Ranking antibody variants against a Micrococcales mRNA interferase

The starting design is an antibody Fv that lays its long heavy-chain CDR-H3 loop against an mRNA interferase from Micrococcales. All structures and shifts in binding described here come from computation, not experiment.

Target: MLIARGDVVWVDPGTPRGSAPAVLRPAVVVQEDWLNASDIATVVIVPLTSNLRLGAFPGNVVVPAAATGLEHDSVAVVSQVGPVSRECLEPYPVGRLPPHVMGEISTGIRLVLGV

Starting design: VH: EVQLVESGGGLVQPGGSLRLSCAASGFTISTKALNWVRQAPGKGLEWVGEISGKRYDSTTHYAESVKGRFTISRDDSKNSLYLQMNSLKTEDTAVYYCARFLKLSIPDLNADGRGQPWGQGTTVTVSS VL: DIVMTQTPLSLSVTPGQPASISCKSSQSLLDDEGDNLLNWVLQKPGQSPQRLIYEASNRFSGVPDRFSGSGSGTDFTLKISRVEAEDVGVYYCMQMLSFPTFGQGTKLEIK

Modelled complex:
């Protein structure tokens, strides 16, 4: 099953250091679908956090639980946009953000990257 | 569906060797931290060891009770985890499980069950 | 190693009555994000362990809301508000702040 732009996914980078457990973190796929359909080994994502105070940071987007399919409201932290290995994505997407929320995230990314 | 299925258990004499397998389906094991846990008859659960994902060089760690005798490995082409058990003792008699343990950065009912499978177990009996 | 101590080790409950199981760790289970890395599992007779509670207080998917977890640091409690026949089995607490260790187990029976 292919991932798509706007998908809400869980990311597991594995056990990064020492005895600490692996941490599963939610994210939004922001990579364009022509790249998602390609053989590229990475996926560009924006992480989601339950720290709602970050919603006040310019460019960040508060995303309701109903829109993500997560249990709790979250914030898309656009300043942390970046690639992850495709292998680190869990096989079952949680949901897909509506187009207007994706538009807000896209605007936030443009703001923080100065493009 | 995400599943882990153990196999390879059996009867073995003290001092003997046995290799257990854990076949994964519905996810790729090469990037995941995976664990072996055992349960002796009438006893509680005991962690045996773990292997990290390949991004962290597939580093292994073991409980003191098995260190030096047990080796965890994985075969990415078969999507399978292995436990090589050498110099077996009667104390190693147990049901052996493979499992994945995770912290969730945000609590969520949908993610908690899908990504953390616990196998059904395979029985190892070490008896003279 | 982090030692996990459960009490009681055995519990016999009339159906419909509450049950409470204590788990104490030899050191704090709080991680650097402020989360308690304590899980509860249930092993029903003849079955493999199944997940109940993660991170001290969150129910796994499919776990009835009569199960609740509480506590922080070193002291944790699993409660069943109304015990049903299907709840019979052995309950284990498990820490994962470090390499996992388990409590001794608490056997729950219906009387």
């Amino acid at each position: 099953m292919l991932i798509a732009r706007g998908d809400v996914v869980w990311v597991d980078p594995g056990t990064p250091r020492g005895s600490a457990p692996a941490v599963l973190r939610p994210a939004v796929v922001v990579q364009e679908d022509w790249l998602n359909a390609s053989d590229i080994a990475t996926v560009v994502i924006v992480p989601l956090t339950s720290n709602l105070r970050l919603g006040a940071f310019p460019g960040n987007v508060v995303v309701p639980a109903a829109a993500t399919g997560l249990e709790h409201d979250s914030v898309a932290v656009v300043s942390q946009v970046g690639p992850v290995s495709r292998e680190c994505l869990e096989p079952y997407p949680v949901g897909r953000l509506p187009p207007h929320v994706m538009g807000e995230i896209s605007t936030g990314i443009r703001l923080v990257l100065g493009v | 569906e995400v599943q882990l299925v153990e196999s390879g258990g059996g009867l073995v004499q003290p001092g003997g060797s046995l290799r257990l397998s854990c076949a994964a389906s519905g996810f790729t094991i090469s990037t995941k931290a995976l664990n072996w846990v055992r349960q002796a008859p009438g006893k509680g659960l005991e962690w045996v060891g773990e292997i990290s994902g390949k991004r962290y060089d597939s580093t292994t760690h073991y409980a003191e009770s098995v260190k030096g005798r047990f080796t965890i490995s994985r075969d990415d082409s078969k999507n399978s985890l292995y436990l090589q058990m050498n110099s077996l003792k009667t104390e190693d008699t147990a049901v052996y499980y493979c499992a994945r343990f995770l912290k969730l950065s945000i609590p969520d009912l949908n993610a908690d069950g899908r990504g953390q499978p616990w196998g059904q177990g395979t029985t190892v009996t070490v008896s003279s | 190693d982090i030692v996990m101590t459960q009490t009681p080790l055995s519990l016999s409950v009339t159906p419909g009555q509450p049950a409470s199981i204590s788990c104490k760790s030899s050191q704090s289970l709080l991680d650097d994000e402020g989360d308690n890395l304590l899980n509860w599992v249930l092993q029903k007779p003849g079955q493999s362990p199944q997940r109940l509670i993660y991170e001290a207080s969150n129910r796994f998917s499919g776990v009835p809301d009569r199960f609740s977890g509480s506590g922080s640091g070193t002291d944790f409690t699993l409660k069943i508000s109304r015990v049903e026949a299907e709840d019979v089995g052995v309950y284990y607490c498990m820490q994962m702040l470090s390499f996992p260790t388990f409590g001794q187990g608490t056997k729950l029976e219906i009387k």

Numbering runs sequentially along each chain. Heavy-chain K103 and S105 form backbone hydrogen bonds with the target loop at A22 and L24. Heavy-chain K32, K54 and R100 make salt bridges to the target's acidic D12, E87 and E90, while light-chain E33 pairs with target R25.

What follows from heavy-chain R55→L and S105→D with light-chain M96→W? R55 grazes target P13 and C88, S105 bonds to target L24 and rests on R25, and M96 brushes target P21. Predicted binding is greatly reduced, and the start remains the parent sequence. The variant cannot be placed reliably, so no contacts reveal which change is responsible.

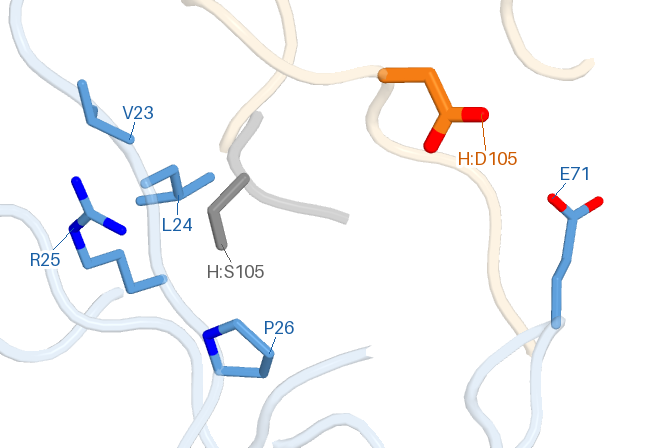
Heavy-chain S105→D, laid onto the parent's pose near target V23 to P26 and E71, with the old side chain gray, the new one orange and the target blue. These views use one predicted model apiece and draw its polar contacts as dashes; the discussion ignores those that don't recur across predictions.

How does heavy-chain R55→I fare alongside K103→W? R55 only skims the target, whereas K103 bonds to the backbone of target A22 and L24 and leans on V23. This variant scores far below the parent and is dropped. Its placement is uncertain, though a bulky tryptophan might disturb the backbone pairing.

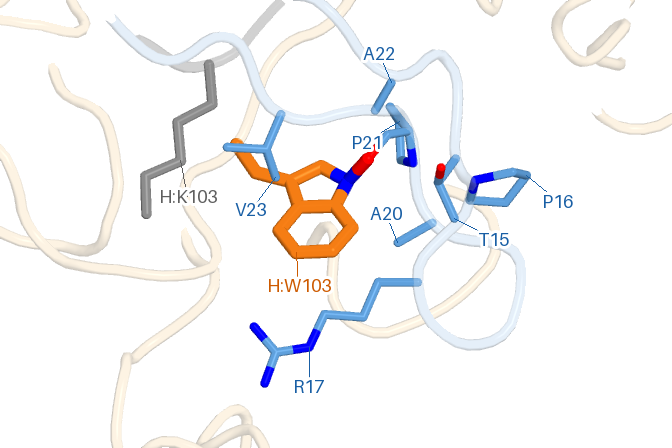
Heavy-chain K103→W beside target T15 to R17 and A20 to V23.

What about heavy-chain R55→F, L109→K and G115→Q? R55 has its faint contact with target P13 and C88, L109 rests on target E71, and G115 hardly reaches target E90. Computed binding goes up, and this becomes the parent sequence. F55 lies against target S85 and C88, K109 adds a backbone hydrogen bond to E71, and Q115 reaches target L24. Heavy-chain K32 loses a bond to target E87, and heavy-chain D108 leaves target L70. Filling loosely occupied space probably outweighs these losses, but no single change can be credited.

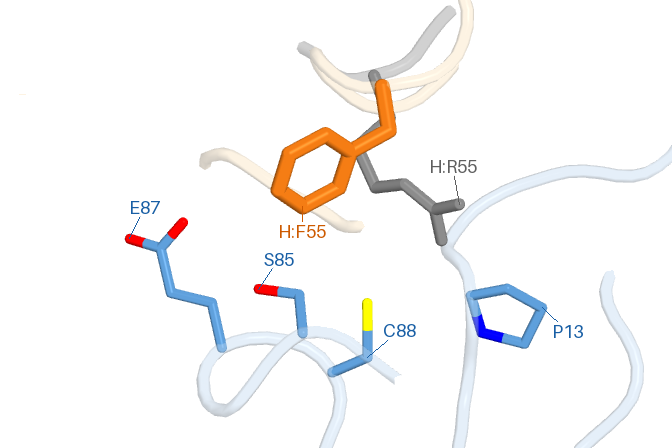
Heavy-chain R55→F with target P13, S85, E87 and C88.

What does heavy-chain D108→P do alone? The aspartate touches target W10 and bonds to the backbone of E71, close to that residue's negative charge. Predicted binding is improved, and the proline is carried forward. It keeps the W10 contact, while heavy-chain P107 gains a backbone bond to E71 as K109 loses its own. Heavy-chain I106 now reaches target L70, although heavy-chain A111 leaves W10. Proline probably helps by removing charge repulsion and stiffening the loop in a suitable shape.

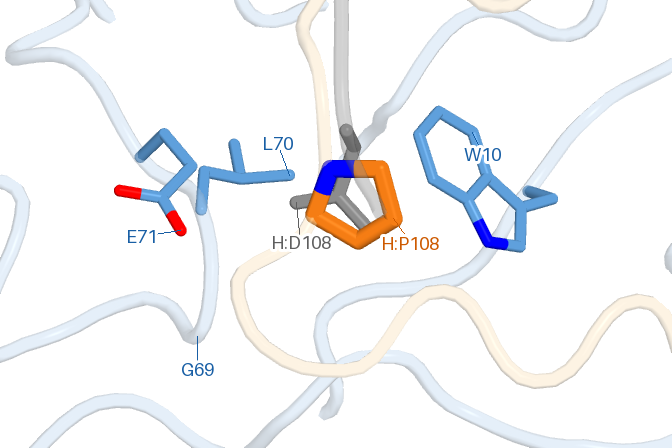
Heavy-chain D108→P with target W10 and G69 to E71.

Where do heavy-chain R100→L, L102→K and S105→T lead? R100 bridges target D12 and E90, L102 covers target A22 and L24, and S105 bonds to the L24 backbone. Computed binding goes down sharply, so the parent stays. L100 makes no lasting contact, and T105 loses serine's hydrogen bonds. K102 takes over both salt bridges, which suggests that replacing the charge is not enough. Threonine's extra methyl group may crowd the closely paired backbones.

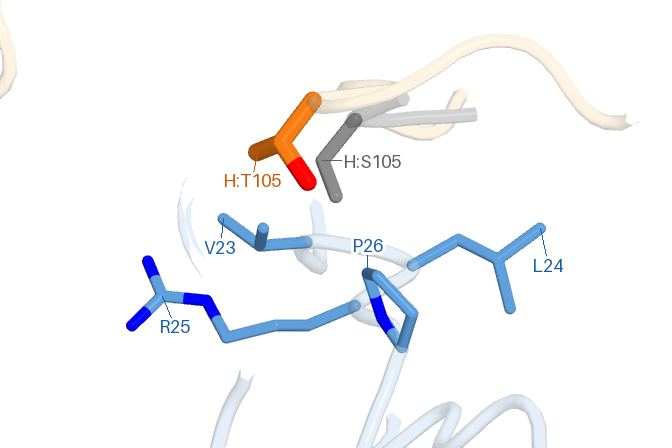
Heavy-chain S105→T beside target V23 to P26.

What is the effect of heavy-chain Y56→F, K109→Y and R114→L? Y56 lies along target P13 to P16, K109 bonds to the target G69 backbone and spans G69 to E71, and R114 rests on target Y92. The variant scores far below the parent and is set aside. Y109 keeps lysine's contacts, but F56 loses P16 and L114 moves to target W10. Heavy-chain V2 also leaves Y92, and heavy-chain K32 loses its salt bridge to target E90. A loosened hold around E90 and Y92 is a plausible cause.

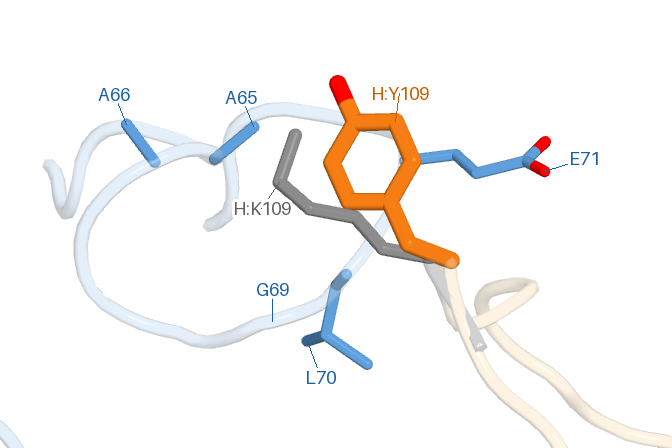
Heavy-chain K109→Y near target A65, A66 and G69 to E71.

What happens with heavy-chain T31→A and L102→V? T31 touches target E87 and bonds to its backbone, while L102 contacts target A22 and L24. The pair scores above the parent sequence and replaces it. A31 still touches E87, and V102 retains L24. Heavy-chain S30 gains a hydrogen bond to E87, heavy-chain Q115 reaches target W10, and light-chain M96 settles on target P21. The smaller side chains may let their neighbors sit closer, though their separate effects are unknown.

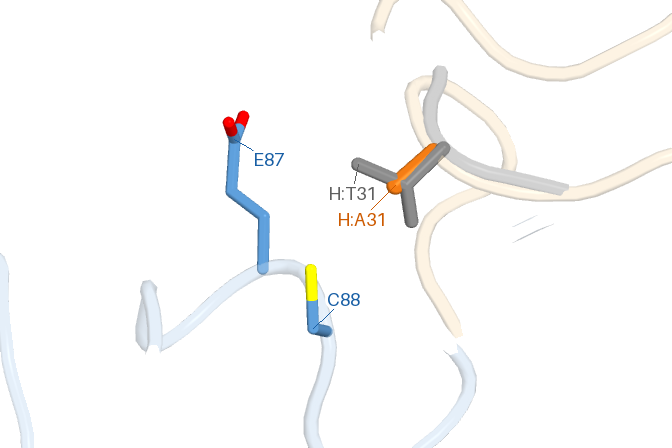
Heavy-chain T31→A beside target E87 and C88.

How do heavy-chain S30→R, V102→M and K103→G compare? S30 bonds to target E87, V102 touches target L24, and the K103 side chain lies on target V23. Predicted binding is much reduced, and the parent is kept. R30 forms a salt bridge with E87, but heavy-chain K54 loses its own. M102 still touches L24, and G103 keeps the backbone bonds but loses V23. Glycine may leave the loop too flexible, and new light-chain contacts with target R25, T49 and S50 do not rescue the variant.

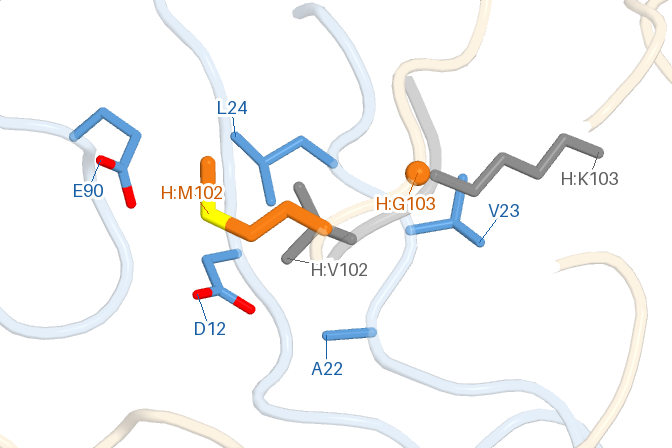
Heavy-chain K103→G and V102→M with target D12, A22 to L24 and E90.

Does heavy-chain K109→L matter on its own? The lysine lies across target G69 to E71, with a backbone bond to G69. Predicted binding is essentially unchanged, so lysine stays. Leucine makes the same contacts, suggesting that this position works through its backbone and general packing rather than its charge.

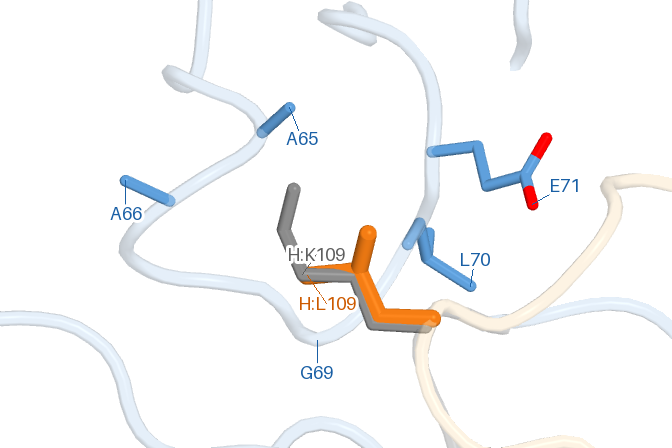
Heavy-chain K109→L near target A65, A66 and G69 to E71.

What comes of heavy-chain S52→T, R100→N and K103→V? S52 grazes target T15, R100 pairs with target D12 and E90, and K103 runs along target A22 to L24. Computed binding goes down steeply, leaving the parent in place. No dependable pose emerges. Asparagine cannot form arginine's salt bridges, and branched valine might distort the loop, but neither explanation is tested alone.

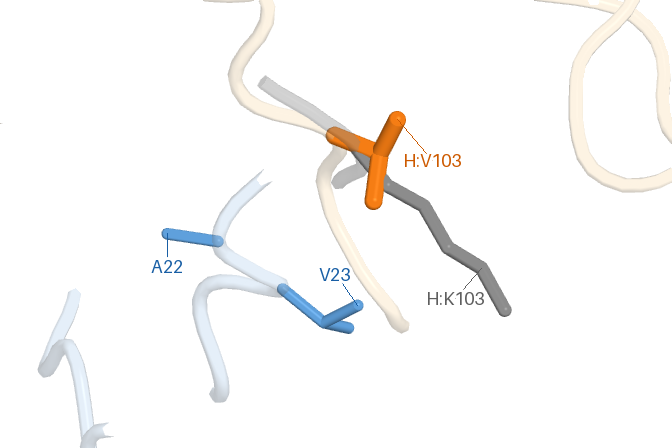
Heavy-chain K103→V beside target A22 and V23.

What if heavy-chain I106→F and Q115→F join light-chain E33→D? I106 nestles among target P26, T49, S50, L70 and H72, Q115 touches target W10, L24 and E90, and E33 pairs with target R25. The result scores far below the parent and is not kept. F115 preserves glutamine's contacts, but F106 and its neighbor P107 lose H72, and D33 scarcely reaches R25. The ring may fit isoleucine's hollow poorly, and aspartate appears too short for the salt bridge.

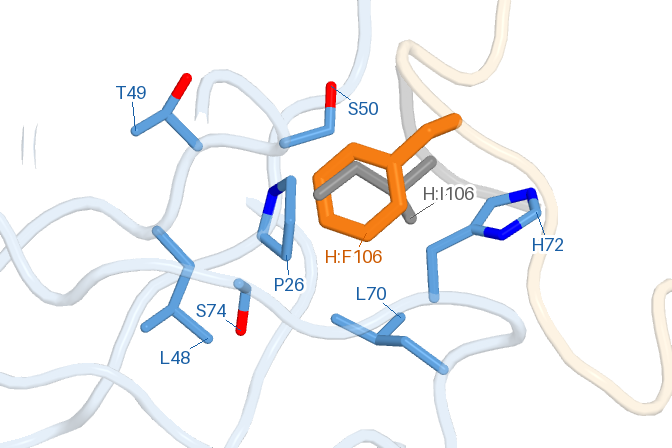
Heavy-chain I106→F among target P26, T49, S50, L70 and H72.

How does the interface respond to heavy-chain K32→R and Q115→G? K32 forms a salt bridge with target E90, and Q115 lies against target W10, L24 and E90. Computed binding holds about level, and the parent is retained. R32 keeps the bridge and adds bonds to the backbone of target E87 and L89, while G115 trades side-chain packing for a backbone bond to target Y92. Gains and losses may cancel, or both changes may matter little.

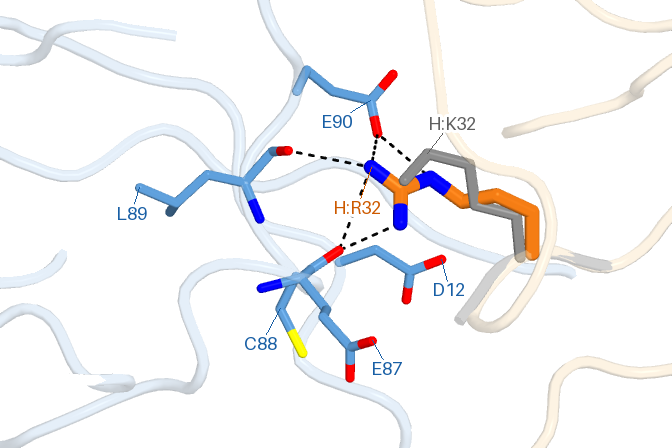
Heavy-chain K32→R with target D12 and E87 to E90.

What does heavy-chain Y56→H bring? The tyrosine covers target P13 to P16. This variant scores about even with the parent, which keeps its tyrosine. Histidine rests on target G14 and T15 and bonds to the backbone of P13 and T15, so polar contacts seem to make up for the smaller ring.

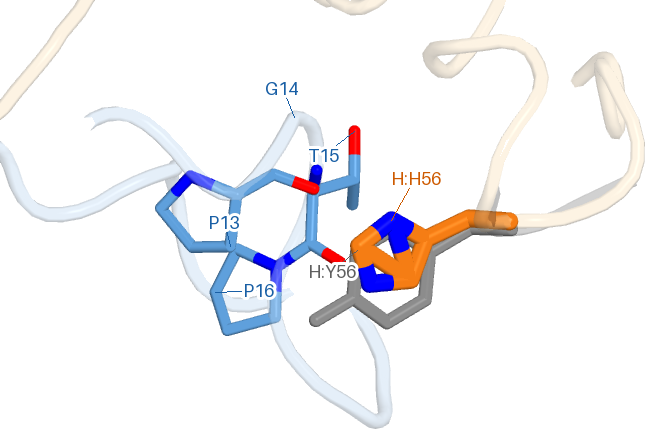
Heavy-chain Y56→H along target P13 to P16.

Where do heavy-chain E50→K and K109→H with light-chain L97→Y rank? E50 brushes target T15 and G18, K109 spans target G69 to E71, and L97 skims target S19 to P21. Predicted binding is greatly reduced, and the parent stands. Without a reliable placement, contacts cannot explain the drop.

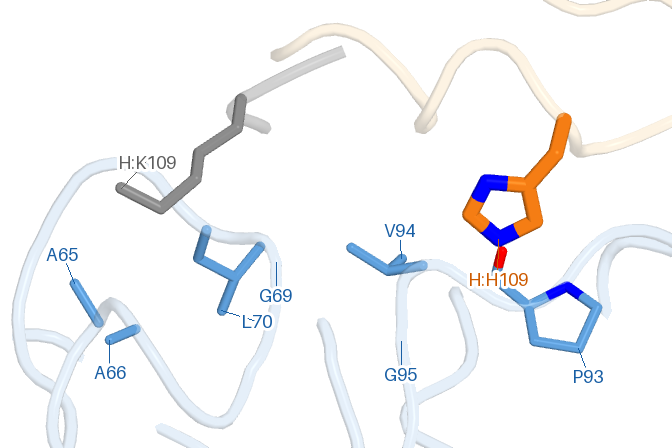
Heavy-chain K109→H, laid onto the parent's pose near target A65, A66, G69, L70 and P93 to G95.

The best design overall carries heavy-chain T31→A, R55→F, L102→V, D108→P, L109→K and G115→Q. Its predicted binding is far above that of the start, and its interface is modelled with confidence.

Best design: VH: EVQLVESGGGLVQPGGSLRLSCAASGFTISAKALNWVRQAPGKGLEWVGEISGKFYDSTTHYAESVKGRFTISRDDSKNSLYLQMNSLKTEDTAVYYCARFVKLSIPPKNADGRQQPWGQGTTVTVSS VL: DIVMTQTPLSLSVTPGQPASISCKSSQSLLDDEGDNLLNWVLQKPGQSPQRLIYEASNRFSGVPDRFSGSGSGTDFTLKISRVEAEDVGVYYCMQMLSFPTFGQGTKLEIK

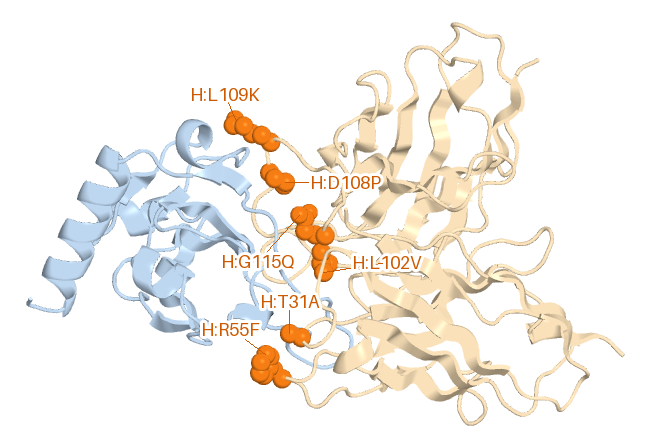
The whole complex, with the target pale blue, the binder pale orange and side chains that differ from the start as orange spheres.

Against this target, the predictions favor a heavy-chain loop that pairs its backbone with target A22 and L24, using lysine at 103 and serine at 105. They favor isoleucine at heavy-chain 106 in the hollow by target P26 and L70, and, in the clearest isolated gain, proline over aspartate at heavy-chain 108 beside target E71. Positive side chains at heavy-chain 32, 54 and 100 suit the target's acidic patch, while a glutamate at light-chain 33 reaches target R25.

The favored heavy chain also has phenylalanine at 55 and compact residues at 31 and 102, although these arrive only in combinations. It accepts tyrosine or histidine at 56 and lysine or leucine at 109. The predictions disfavor variants that remove heavy-chain R100, replace heavy-chain K103 or S105, or enlarge heavy-chain I106 while shortening light-chain E33, with the caution that each of these warnings rests on several changes made together.